Mutating a minibinder against an Arcticibacter DUF1440 protein

A loop proline is the landmark of this site on the DUF1440 domain-containing protein from Arcticibacter, and the starting minibinder gathers leucine and phenylalanine side chains around it. All structures and binding effects here are computed, and none has been measured at the bench.

Target: MNVFKTILSGIVATSAMTLYSYAVSRKKGENFREPELLAELADDFLPASTQHLAIPVGWIAHYKVGIGLALALEAYWKKKGRKRSIGNDILAGTVAGLGGIMVWELTFRLHPREPVIPYKRFYGQLLLAHIIFAVTQAKMQKTLEA

Starting binder: MSKEARYLAYLFKNKKRLHKLIVKVLDIAHNSPNPEEKLEEIAKNLSKDDVIYLVARLRKVPKYSFYTPEQHEKAKKALEFFEKKLREM

That proline is P112. Helix 1 of the 89-residue binder follows the target from F108 to Y119, while helix 3 reaches from the same stretch to an acidic patch formed by E40, D43 and D44. Mutated residues are always the binder's, and their contact partners the target's. Each variant is built on the working design, the best so far.

1. Y64S shortens a helix 3 tyrosine that lies against the target's A39, E40, D43 and I55 and hydrogen-bonds to D43. Versus the working design, the variant is predicted to be the weaker binder. No reliable pose emerges; serine is probably too small to cover that surface.

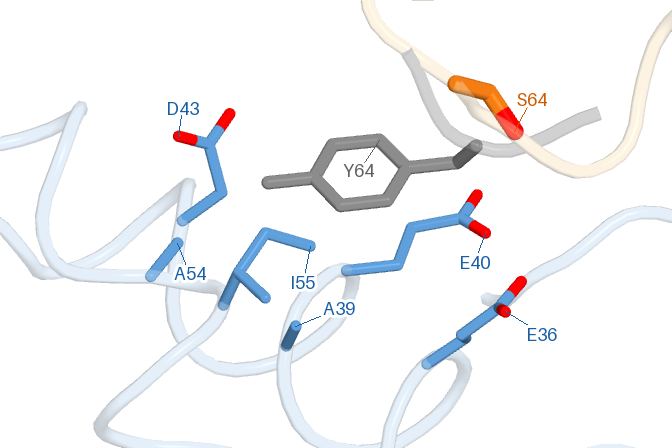
Y64S, with the old side chain in gray, the new one in orange and target residues including A39, E40, D43 and I55 in blue. The close-ups each come from a single predicted structure, whose polar contacts are dashed; the text counts only contacts that most of the models share.

2. Y64W enlarges the same ring, giving up the hydroxyl that meets D43. The design ends up binding worse in the prediction. The pose rearranges, with W64 now on the target's V116 and binder L11 off P112, which suggests that the indole does not fit the tyrosine's place.

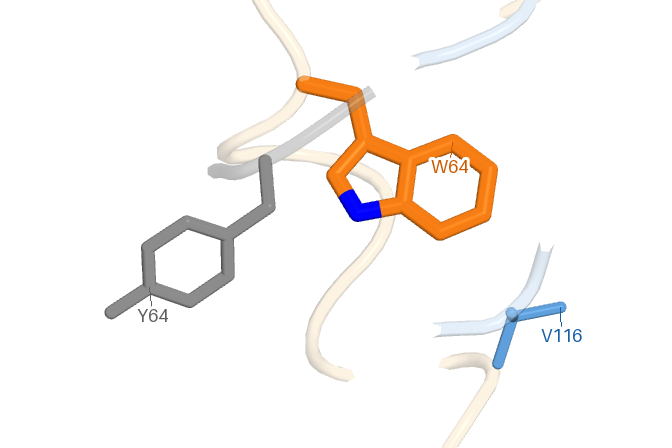
Y64W beside target V116, with the old binder laid onto the new pose.

3. K15N and V23F both alter helix 1. K15 pairs with E114, rests against R109 and hydrogen-bonds to the backbone of F108 and H111, while V23 only grazes V116. With both applied, predicted binding is greatly reduced. The placement is uncertain; asparagine lacks lysine's reach and charge, but the bulky phenylalanine may contribute too.

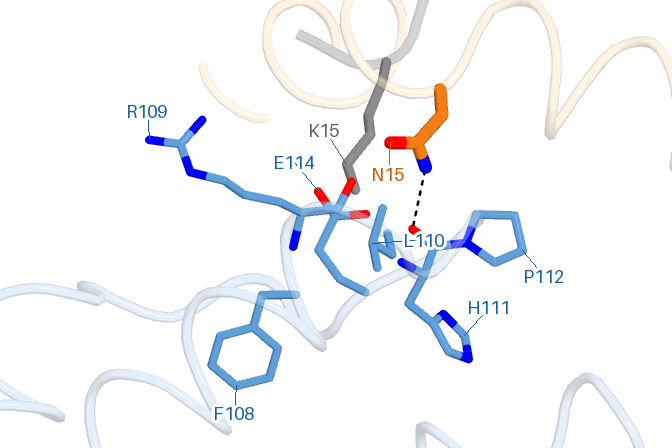
K15N with target F108, R109, H111 and E114.

4. Y64E puts a carboxylate where the tyrosine contacts E40 and D43. Against the working design, this variant is computed to bind far more weakly. It finds no convincing pose, plausibly because it loses ring packing and brings negative charge to an acidic surface.

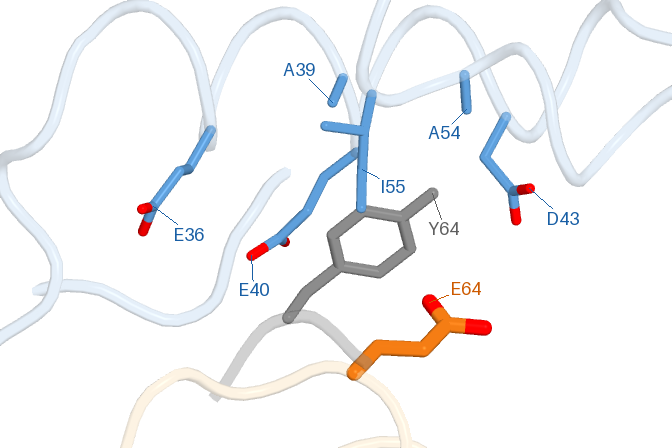
Y64E with target E36, E40 and D43.

5. K15H replaces the lysine paired with E114, and F66D replaces a loop phenylalanine lying against S25, R26, N31 and R33. This variant is expected to be much the weaker binder. Its contacts cannot be assigned, and the cause could be lost charge at 15, lost nonpolar surface at 66, or both.

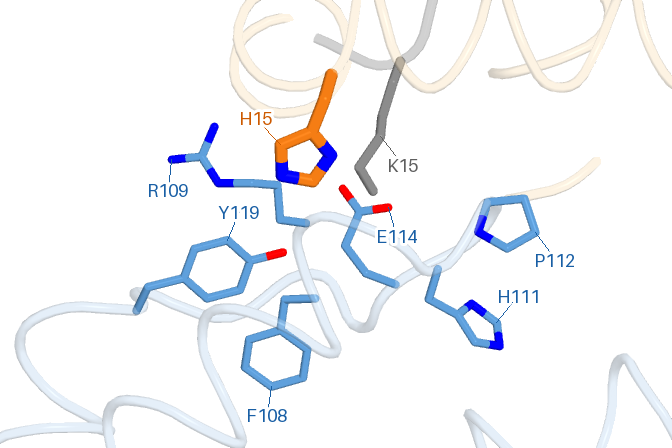
K15H with target F108, H111, E114 and Y119.

6. Y53F removes a helix 3 hydroxyl from a residue that brushes R113, and Y64I replaces the ring bonded to D43. The design ends up with far worse predicted binding. No dependable pose results. Losing Y64 is the natural suspect, given the earlier substitutions, although Y53F is not tested alone.

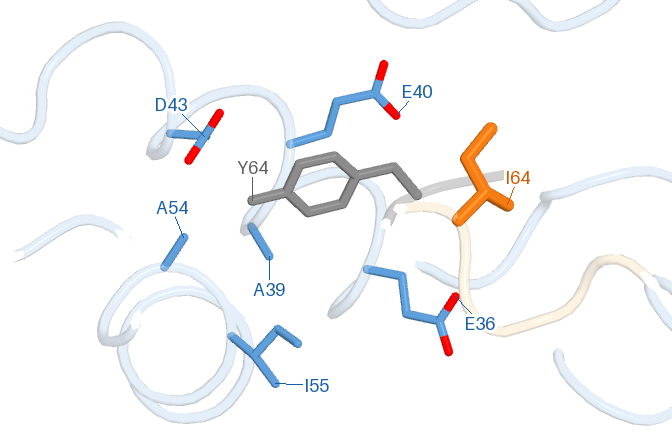
Y64I with target A39, E40, D43 and I55.

7. L26I moves the branch point of a helix 1 side chain that only just reaches V116. With this mutation, computed binding is reduced. The pose becomes uncertain, and so slight a contact does not explain the loss.

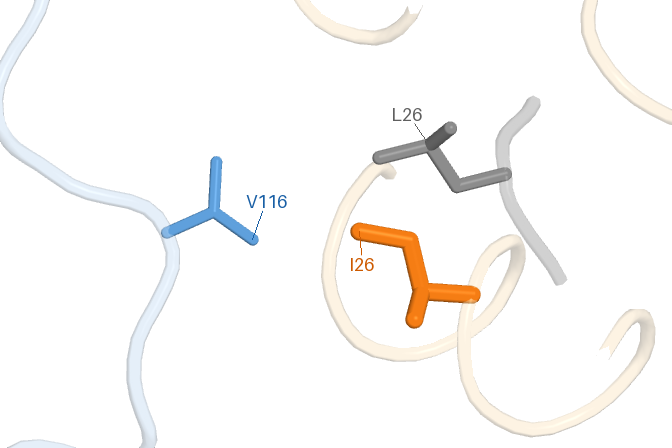
L26I beside target V116.

8. Y53R puts a positive charge in place of the tyrosine skirting R113. Set against the working design, the variant is predicted to bind far more weakly. There is no trustworthy pose to inspect, but repulsion between the two arginines is a reasonable guess.

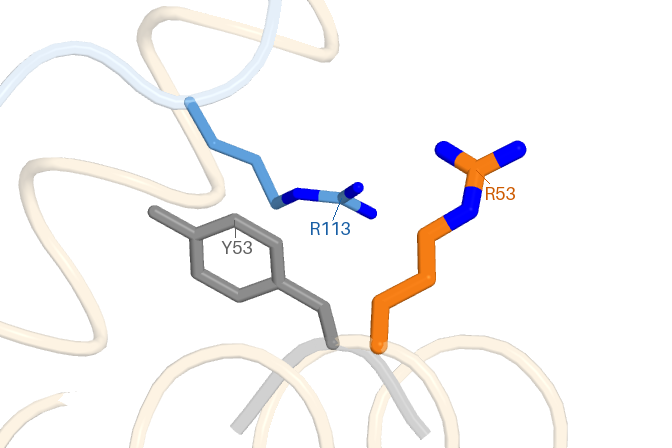
Y53R beside target R113, with the variant laid onto the earlier design's pose.

9. F12E exchanges the helix 1 ring covering L110, H111 and P112 for an acid. The variant is modelled as much the weaker binder. It has no settled placement, presumably because glutamate cannot supply a broad nonpolar face for the proline and its neighbours.

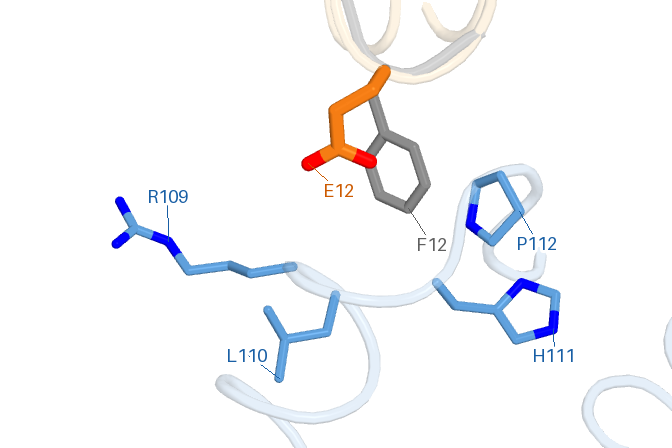
F12E with target L110, H111 and P112, the variant laid onto the earlier design's pose.

10. K63N removes a helix 3 lysine that pairs with D43 and bonds to the Q51 backbone, while F66Y adds a hydroxyl to the ring beside S25 and R33. Predicted binding ends up far worse. The geometry is unresolved; the missing charge may matter, but so may the added hydroxyl.

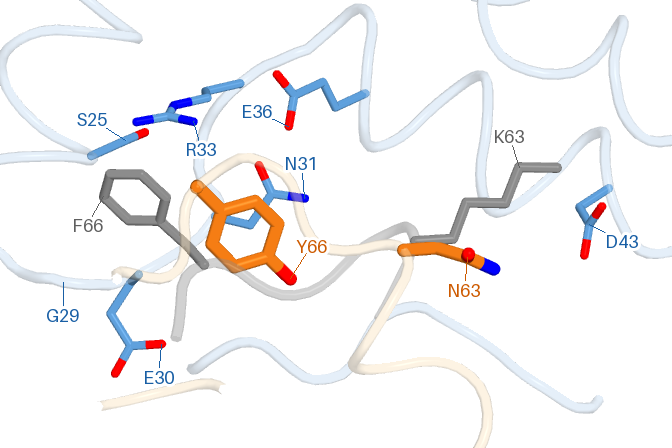
F66Y and K63N with target S25, N31, R33 and D43.

11. K15R keeps the charge of the lysine held between E114 and the backbone of F108 and H111. With arginine there, binding is expected to fall sharply. No clear pose forms. Charge alone seems insufficient, and a compact ammonium group may fit these acceptors where a flat guanidinium cannot.

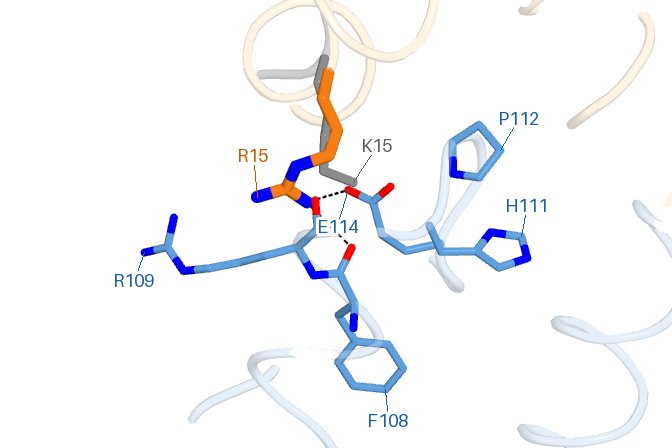
K15R with target F108, H111 and E114.

12. F12Y adds a hydroxyl to the ring over L110, H111 and P112. Compared with the working design, the variant is predicted to bind more tightly, and it is carried forward. Y12 keeps the packing and adds a hydrogen bond to the L110 backbone, the likely source of the gain. Binder K60 also comes to rest against D43.

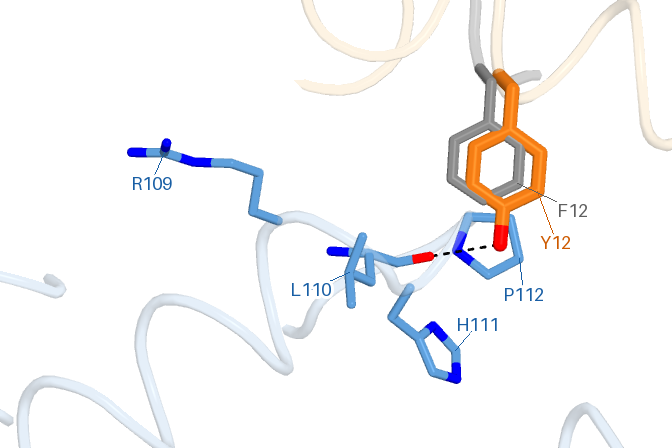
F12Y with target L110, H111 and P112.

13. K63R lengthens the side chain that engages D43 and the Q51 backbone. Versus the working design, now carrying Y12, this is the weaker binder by prediction. R63 keeps the salt bridge but loses Q51. Binder S65 gains hydrogen bonds to R33 and E36, yet Y12 loses its packing on L110 and Y64 its backbone bond to N31, so the larger group may unsettle the wider fit.

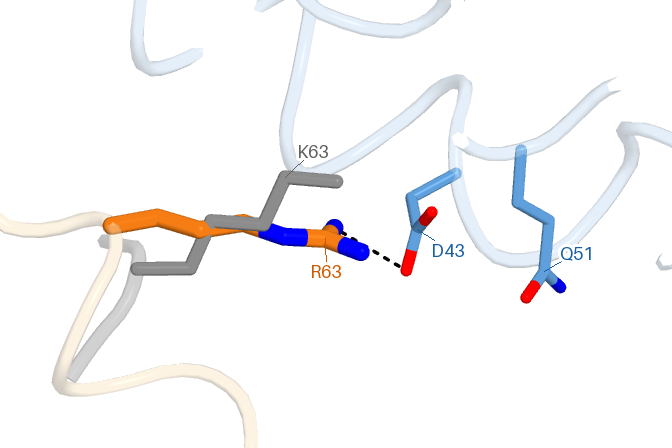
K63R with target D43 and Q51.

14. R57Q neutralizes a helix 3 arginine that lies along R113 and bonds to the E114 backbone; A75V changes a helix 4 residue with no persistent target contact. The design ends up binding better in the prediction, and both mutations are kept. Q57 preserves the arginine's contacts, while V75 still has no steady partner. Binder L26 settles onto V116 and K60 onto E40 and D44, though K60 loses a salt bridge to D43 and K63 its bond to the Q51 backbone. Less repulsion from R113 is plausible, but neither mutation can be credited alone.

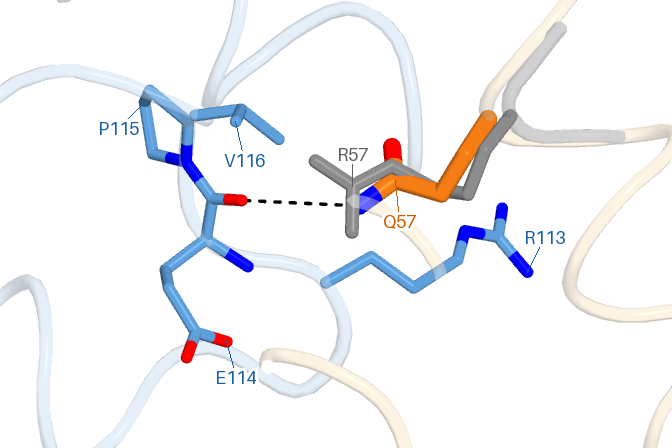
R57Q with target R113, E114, P115 and V116.

15. H19F replaces a helix 1 histidine that hydrogen-bonds to E114 and leans on E114 and Y119. With it applied, predicted binding is roughly maintained, and the working design keeps H19. F19 retains the packing and adds V116, perhaps offsetting the lost hydrogen bond.

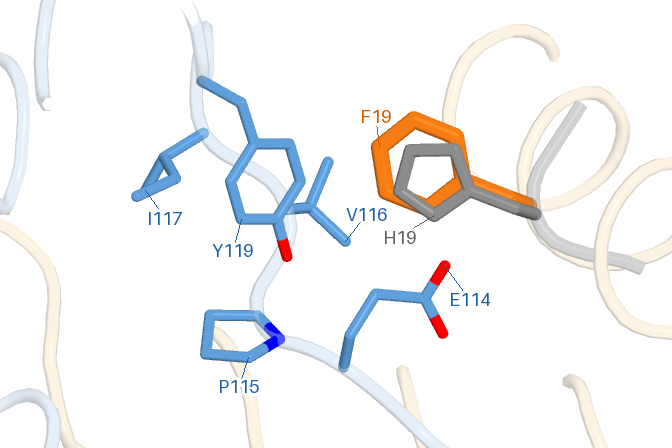
H19F with target E114, V116 and Y119.

16. Y12S keeps a hydroxyl but removes the ring spanning L110, H111 and P112. Against the working design, the variant is computed to bind far more weakly. S12 makes no lasting contact, so the hydroxyl seems useful only with a ring to position it and supply the packing.

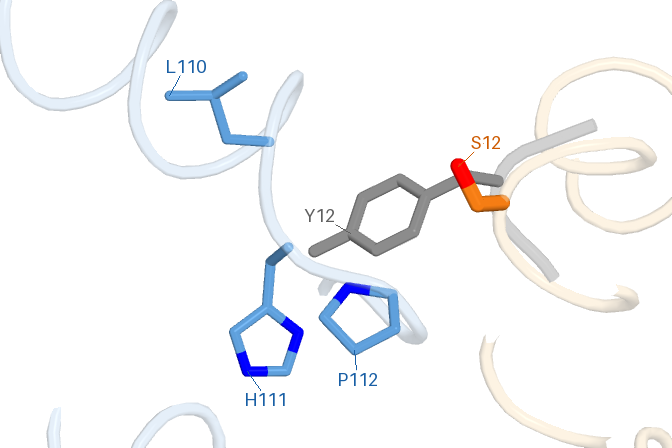
Y12S with target L110, H111 and P112.

17. V23L extends the helix 1 valine at the edge of V116. The variant is predicted to be the weaker binder. L23 does sit more fully against V116, so the contacts alone do not account for the result.

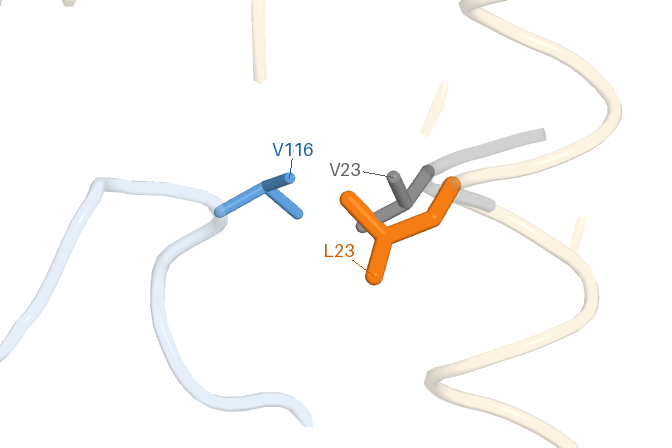
V23L beside target V116.

18. F66P puts proline in the binder's loop, where phenylalanine now touches S25, R26 and R33. Predicted binding ends up better, and the mutation is kept. P66 lies against G29, E30, N31 and R33, and binder K60 gains a salt bridge to E40. Proline may stiffen the loop in a shape that matches the target loop opposite.

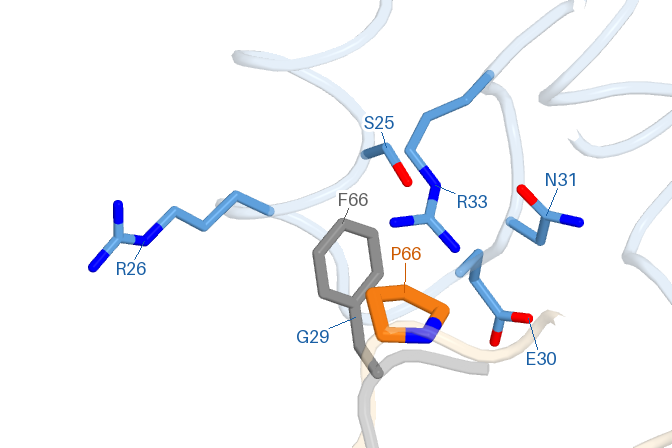
F66P with target S25, R26, G29, E30, N31 and R33.

The best design overall carries F12Y, R57Q, F66P and A75V. It is predicted to bind far better than the start, with a confidently modelled interface.

Final binder: MSKEARYLAYLYKNKKRLHKLIVKVLDIAHNSPNPEEKLEEIAKNLSKDDVIYLVAQLRKVPKYSPYTPEQHEKVKKALEFFEKKLREM

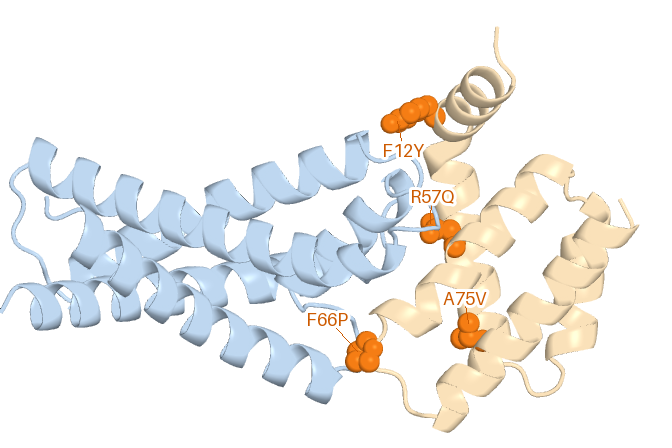
The final complex, with the target pale blue, the binder pale orange and the side chains that differ from the start as orange spheres.

Around the target's P112 loop, the predictions favor an aromatic ring at binder position 12, best a tyrosine that reaches the L110 backbone, and specifically lysine at 15 to join E114 and the nearby backbone. Binder L8 and L11 flank the proline, I22 and L26 cover V116, and position 19 accepts histidine or phenylalanine. Beside the target's R113, they favor neutral residues: tyrosine at 53 and glutamine at 57, the latter tested only together with V75.

At the acidic patch, the favored binder has lysines at 60 and 63, tyrosine at 64 for both packing and a hydrogen bond to D43, and proline in the loop at 66. The predictions argue against removing the ring at 12, replacing Y64 with a smaller, larger or acidic side chain, and putting arginine at 15, 53 or 63. Even V23L and L26I lower predicted binding, so a conservative substitution near V116 cannot be assumed harmless.